Fitting a minibinder to a Pseudomonas DUF2513 protein

A valine sits on a loop of the DUF2513 domain-containing protein from Pseudomonas, a small hydrophobic knob with polar and acidic neighbors. That loop was part of the site for a 73-residue minibinder. All structures and binding effects described here were computed rather than measured, and they may be mistaken.

The target sequence: MKLDKDLVREILLVVEASEEDPRASISLVVEGKTPMVISYHVMLLHEAGLLVGQSHNHLGPGGFIWEPKHLTYRGHEFLDTVRDGEVWRRTKAGAEKAGVAGLGVLLELGKAYGKEVLKEKLGIELS

The starting binder: SPLPPAEFARLVRGLMRGVRVFARRKGVSPLEAVERLRPDFIAHLKYRDYLTDAQARAVVDEAYRAAEREAAQ

Predicted complex (target, then binder):
Amino acid sequence: MKLDKDLVREILLVVEASEEDPRASISLVVEGKTPMVISYHVMLLHEAGLLVGQSHNHLGPGGFIWEPKHLTYRGHEFLDTVRDGEVWRRTKAGAEKAGVAGLGVLLELGKAYGKEVLKEKLGIELS
Amino acid sequence: SPLPPAEFARLVRGLMRGVRVFARRKGVSPLEAVERLRPDFIAHLKYRDYLTDAQARAVVDEAYRAAEREAAQ
């Protein structure tokens, strides 16, 4: 299954918006996305350490289920970087240009473009 | 066929957590969230909880009524 970059960011934003008990799983839906696609991305975000998710997987049909609970420290930091629309636009364009679909490269590009846009907005050199 | 009342109530409570989270994310009321996400919540319940279409619609309908009650407070 191919990584949906916008879904990655949307999942993090939806989970950030939660004011529910952080120990409870969220019945997460995203407009126009199937439950399996959502579970796949929640699993990857959990493995990457951006959110704490919970597997409800079992062997029967429809047995692949992942639900988010809350963001991690790293999840908050990444989201704050790519929350800016220009940072996100550059991050996606950079990942496409590099021909890379991996979540790890996406995270590194977000950091790099986050610094670039911050320098531009402040009018200073941050290197 | 109807769900056991305790299971039905549990499913409605769980769905309402998702409704409130979406409502906060989009800056809309819980009532608007339920209506906007109705097909997505139905698909979620059928996939996760193996509900029939009728059972899933019943859970979402009760979430709608719960959102109405919250709006009246």

At the start, L37, D40, F41 and H44 on the binder's second helix gathered around that valine, target V29, while the first helix offered basic side chains to target E10 and E20. Each candidate was built on the best design so far, called the reference, and compared with it.

Swapping in F41M+Y47I was predicted to leave a far weaker binder. On the second helix, M41 still met target V29, but I47 lost the tyrosine's packing against target M36 and I65 and its hydrogen bond to the F64 backbone. Both aromatic rings went at once, so their separate costs were unclear.

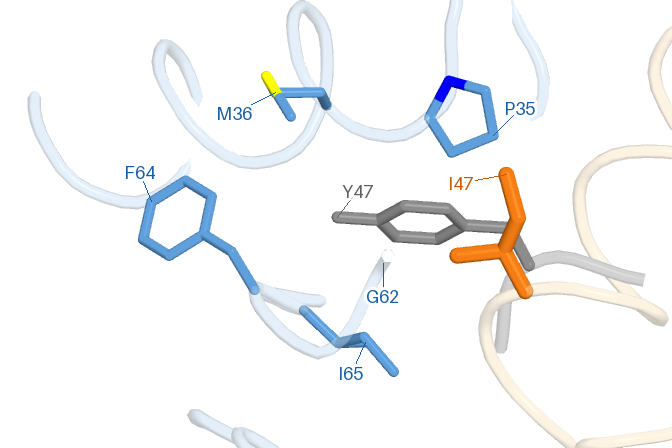
Y47I near target P35, M36, F64 and I65, with the old side chain gray, the new one orange and target residues blue. The close-ups each come from a single predicted structure, whose polar contacts are dashed; some don't hold up in repeat predictions, and the text doesn't count them.

Applied to the reference, G14E+Y50R favored predicted binding. On the first helix, E14 only grazed target S27, as glycine had. In a binder loop, R50 stayed against target H58 but gave up the packing and backbone hydrogen bond to P61. These contacts did not explain the gain. Both replacements entered the reference.

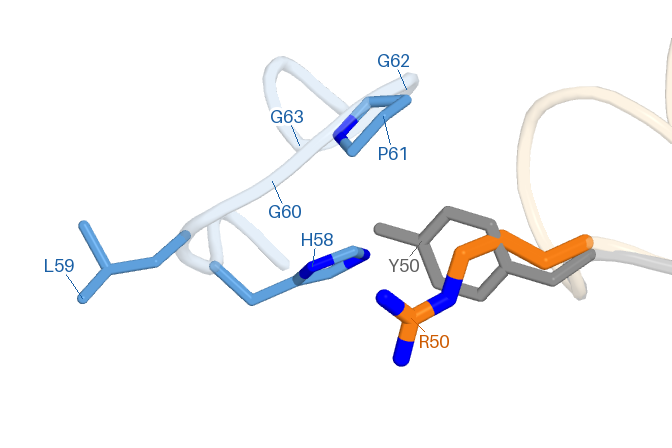
Y50R beside the target stretch from H58 to G63.

When L37W was applied, binding was expected to weaken sharply. The binder's leucine had rested against target V29 and E31, and with tryptophan no reliable arrangement of the complex emerged. The double ring was probably too bulky for that spot.

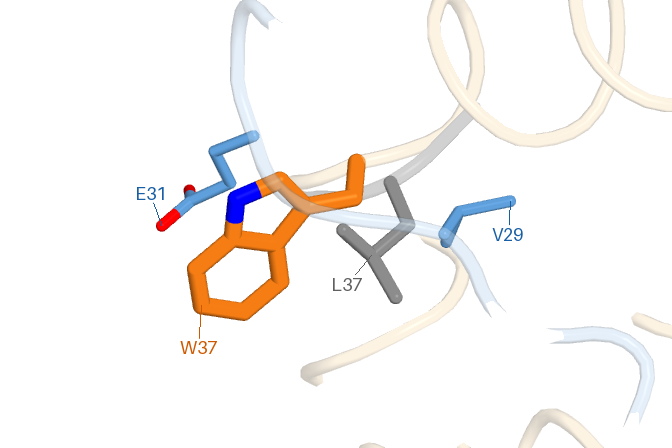
L37W laid onto the earlier pose, with target V29 and E31.

Introducing R24N+F41N gave a far weaker binder in the model. R24, on the first helix, had hydrogen-bonded to the target's A17 backbone and formed a salt bridge with E19, whereas the shorter asparagine held no lasting contact. Polar N41 only brushed target V29. Either loss could have mattered.

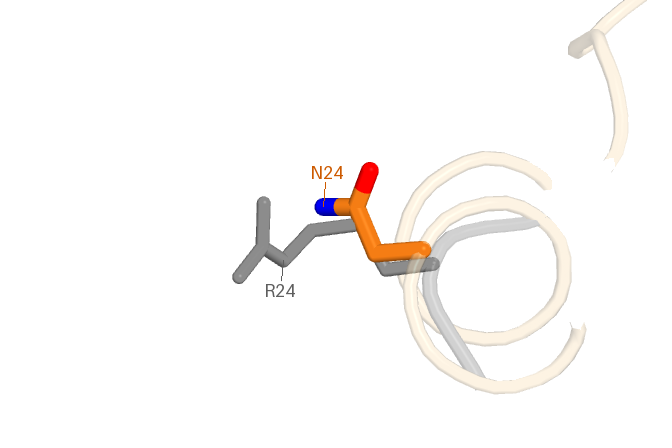
R24N, with the old binder laid onto the new pose and no target residue close enough to draw.

On the reference, D40H improved computed binding and was carried forward. The histidine kept the aspartate's contact with target V29 and its hydrogen bond to the G32 backbone, and added packing against E31. Binder H44 also gained a hydrogen bond to target E67. Removing a negative charge beside the acidic E31 plausibly helped.

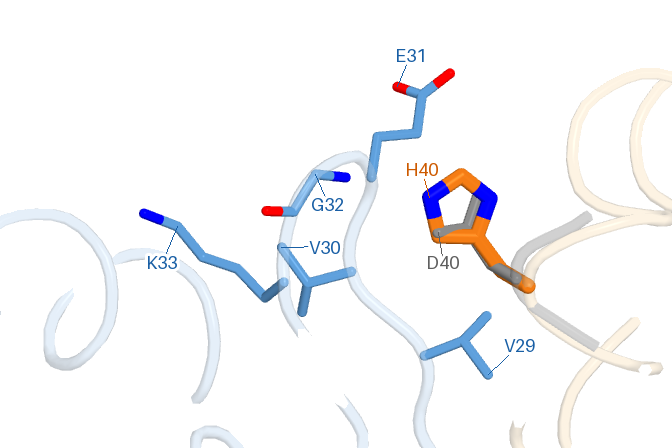
D40H beside the target loop from V29 to K33.

With R36L+H44N, the predicted hold on the target loosened greatly. Leucine could not replace the binder's salt bridge to target E31, and N44 lay against target G62 and G63 instead of S27, V29 and E67. The whole binder sat differently, so the effect went beyond either side chain.

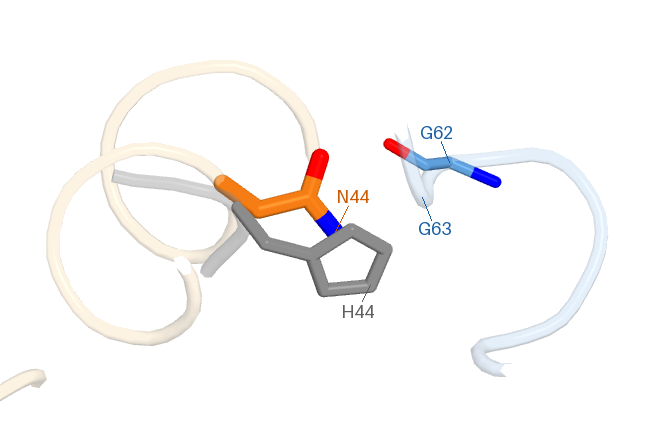
H44N near target G62 and G63, with the old binder laid onto the new pose.

Swapping in F41M alone was predicted to make a much poorer binder. Methionine only skimmed target V29, the binder shifted, and its R36 and L37 stopped packing against target E31. Hydrophobicity alone seemed insufficient here, perhaps because a flexible chain cannot supply the broad, rigid face of phenylalanine.

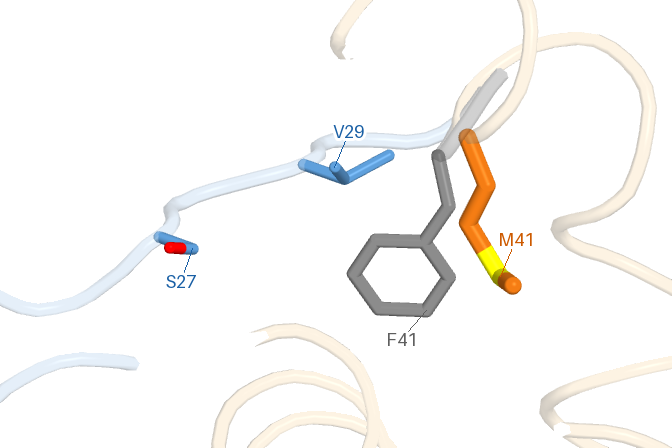
F41M with target S27 and V29.

Applied to the reference, E14Q+H44N disfavored modelled binding. Q14 gained a hydrogen bond to target S27, but N44, while still touching V29, lost the histidine's contacts with S27 and E67. Binder Y47 also came away from target I65. The new bond apparently did not cover those losses.

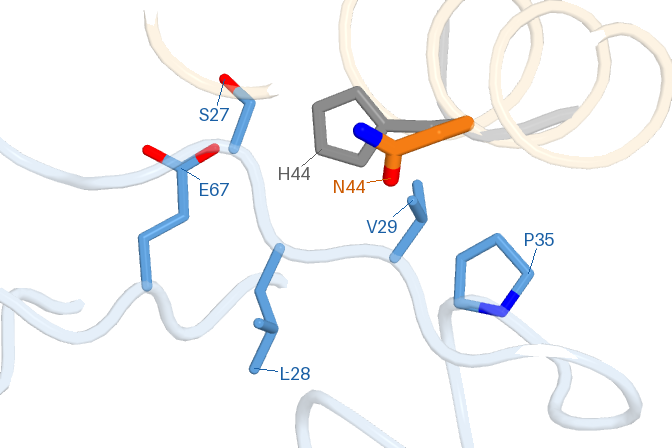
H44N among target S27, V29, P35 and E67.

When G18I was applied, binding was expected to strengthen, and this candidate became the reference. Glycine on the first helix had scarcely reached the target, whereas isoleucine packed against S27 and V29, probably filling space beside the valine. Binder F22 and A43 gained contacts with target E31 and P35, respectively, although binder R20 lost its salt bridge and V21 lost packing.

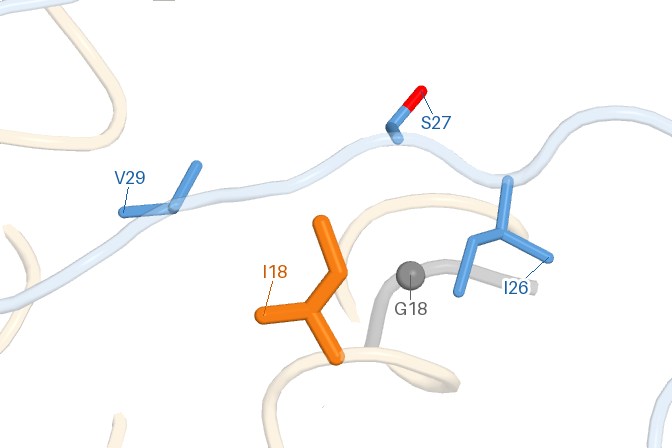
G18I with target I26, S27 and V29.

Introducing L37H left a far weaker binder by prediction. Leucine now touched target V29 and E31 only lightly, yet histidine found no stable contact, the binder moved, and its R36 lost the salt bridge to E31. The leucine may have mattered mainly for seating the helix.

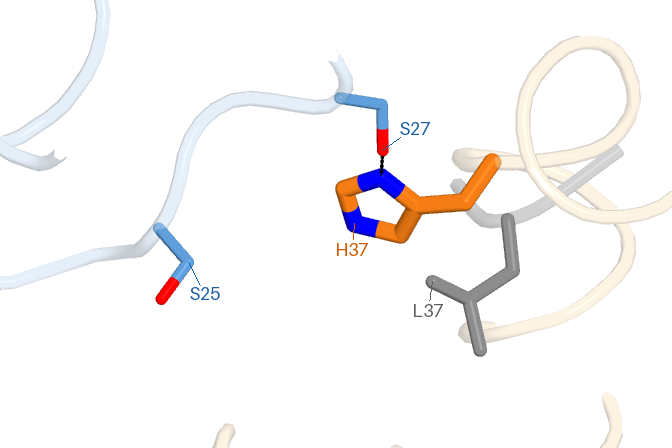
L37H near target S25 and S27, with the old binder laid onto the new pose.

In the reference, H44S strongly disfavored computed binding. Histidine had lain against target V29, and the serine candidate could not be placed with confidence. Serine was probably too small to cover that side of the valine.

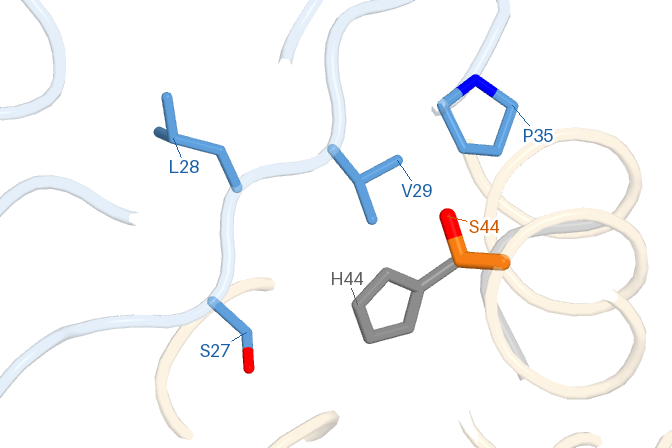
H44S laid onto the earlier pose, with target S27, L28, V29 and P35.

With E14H+H40Y, binding was expected to stay about the same, and the reference stood. H14 hydrogen-bonded to target S27, as E14 by now did, and added packing there. Y40 lost contact with target V29 but kept the G32 backbone bond. Preserving those hydrogen bonds may have been enough.

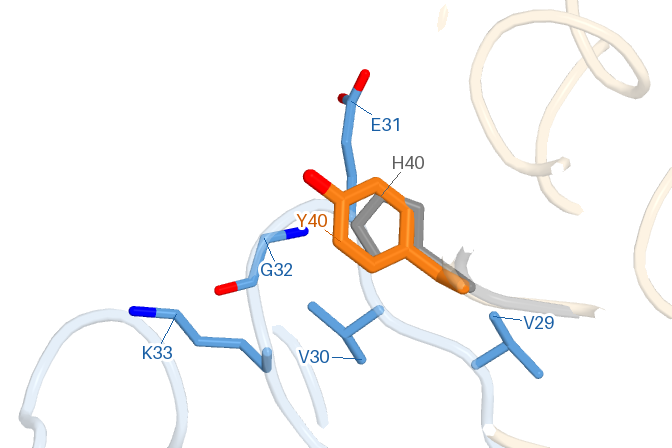
H40Y beside target V29, E31 and G32.

Swapping in H40K was predicted to weaken the binder greatly. Histidine had nestled against target V29, E31 and G32, while lysine yielded no trustworthy complex. A positive charge might seem suited to E31, but a long, charged chain evidently fitted this stretch of backbone poorly.

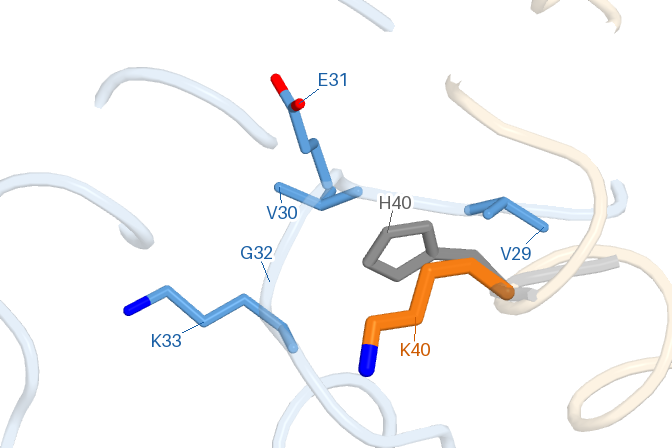
H40K at the target loop from V29 to K33.

Applied to the reference, H44F+R48P heavily disfavored predicted binding. H44 had met target V29, and R48 had packed against target I65 and paired with E67. The candidate had no dependable placement. Proline can disrupt a helix, though this pair did not isolate its effect.

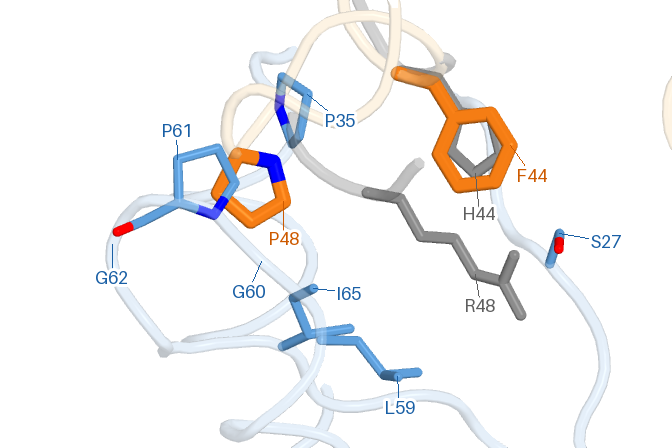
H44F+R48P laid onto the earlier pose, with target S27, P35, P61 and I65.

When R48Y was applied, the modelled grip on the target weakened severely. The binder's position became uncertain, leaving no new contacts to interpret. Tyrosine cannot reproduce arginine's salt bridge to target E67, which suggested that charge and reach mattered here.

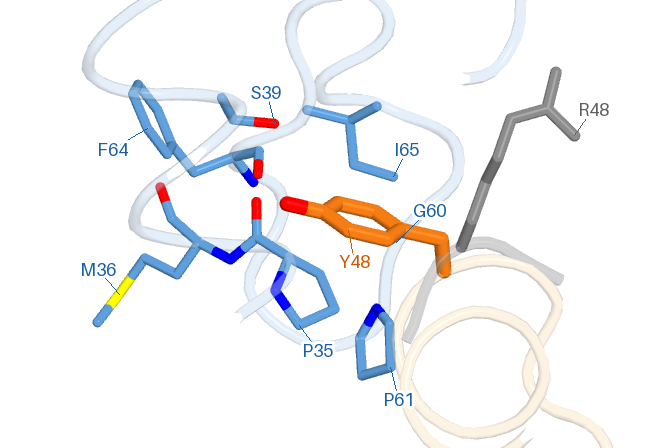
R48Y laid onto the earlier pose, with target P35, M36, F64 and I65.

Introducing H40S gave a binder predicted to be about equally good, so the reference kept histidine. Serine shed the ring's packing but retained the hydrogen bond to the target's G32 backbone. Position 40 seemed to need an uncharged hydrogen-bonding group more than bulk.

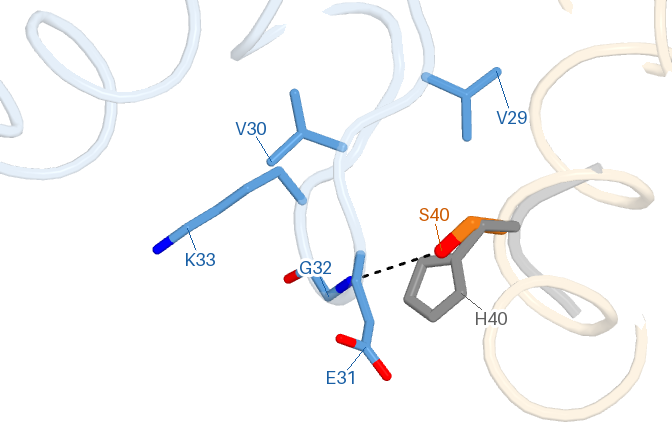
H40S with target V29, E31 and G32.

On the reference, L37Y reduced computed binding. Tyrosine packed against target E31, and binder F22 reached target V29 and V30, but binder R36 lost its salt bridge to E31. The extra packing may have come at the expense of a more useful charge pair.

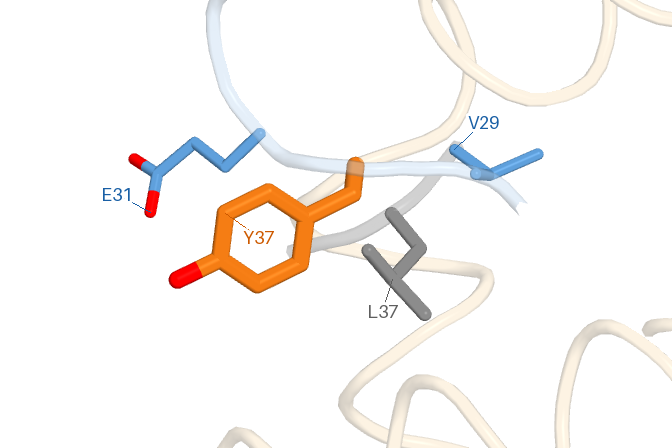
L37Y beside target V29 and E31.

With L37T+F41Y, binding was expected to fall steeply. T37 grazed target V29 and E31 much as leucine had, and Y41 still rested on V29, although binder A43 left target P35. The contacts hardly explained so large a drop, but hydroxyl groups may have been costly to bury near the valine.

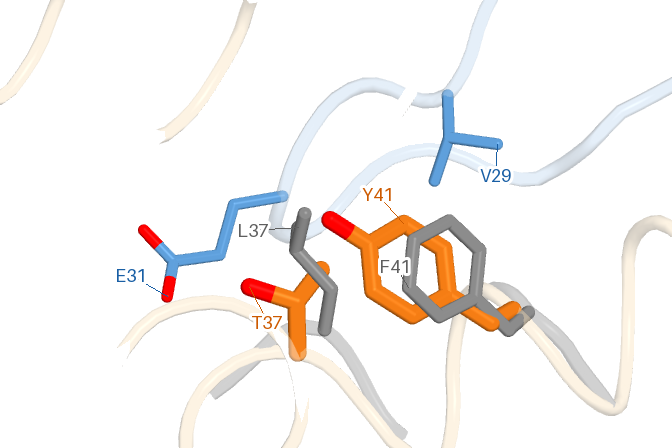
L37T+F41Y with target V29 and E31.

Swapping in R36K was predicted to leave a far weaker binder. Lysine kept the positive charge but lost the salt bridge, barely reaching target E31, and binder R24 lost its bond to the target's A17 backbone. Arginine's longer reach and forked tip probably made the difference.

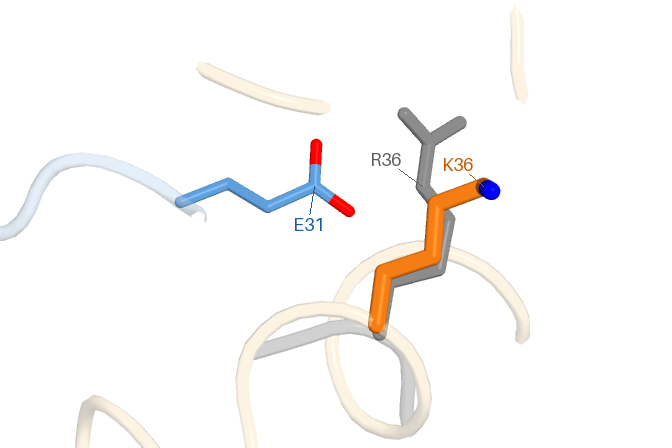
R36K beside target E31.

The best design overall carried G14E+G18I+D40H+Y50R and was predicted to bind far better than the start.

Its sequence: SPLPPAEFARLVRELMRIVRVFARRKGVSPLEAVERLRPHFIAHLKYRDRLTDAQARAVVDEAYRAAEREAAQ

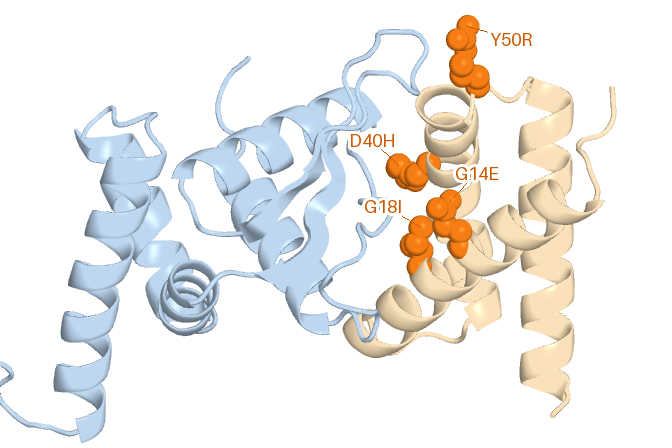
The final complex, with the target pale blue, the binder pale orange and side chains that differ from the start as orange spheres.

The predictions favored a binder that surrounded target V29 with isoleucine at 18, phenylalanine at 41 and histidine at 44, supported by leucine at 37. At binder position 40, they favored an uncharged side chain able to hydrogen-bond to the target's G32 backbone. Arginines at 36 and 48 suited target E31 and E67. The best model also set binder Y47 against target P35, M36 and I65, binder E14 against target S27, and basic first-helix residues against target E10 and E20, though none of these was tested alone.

The replacements to avoid, by the same predictions, were rings at 37, methionine at 41, serine at 44, lysine at 36 or 40, and tyrosine at 48. Added bulk was favored at 18, where glycine had left room beside the valine, but not at 37, where the interface appeared to depend on a modest aliphatic side chain.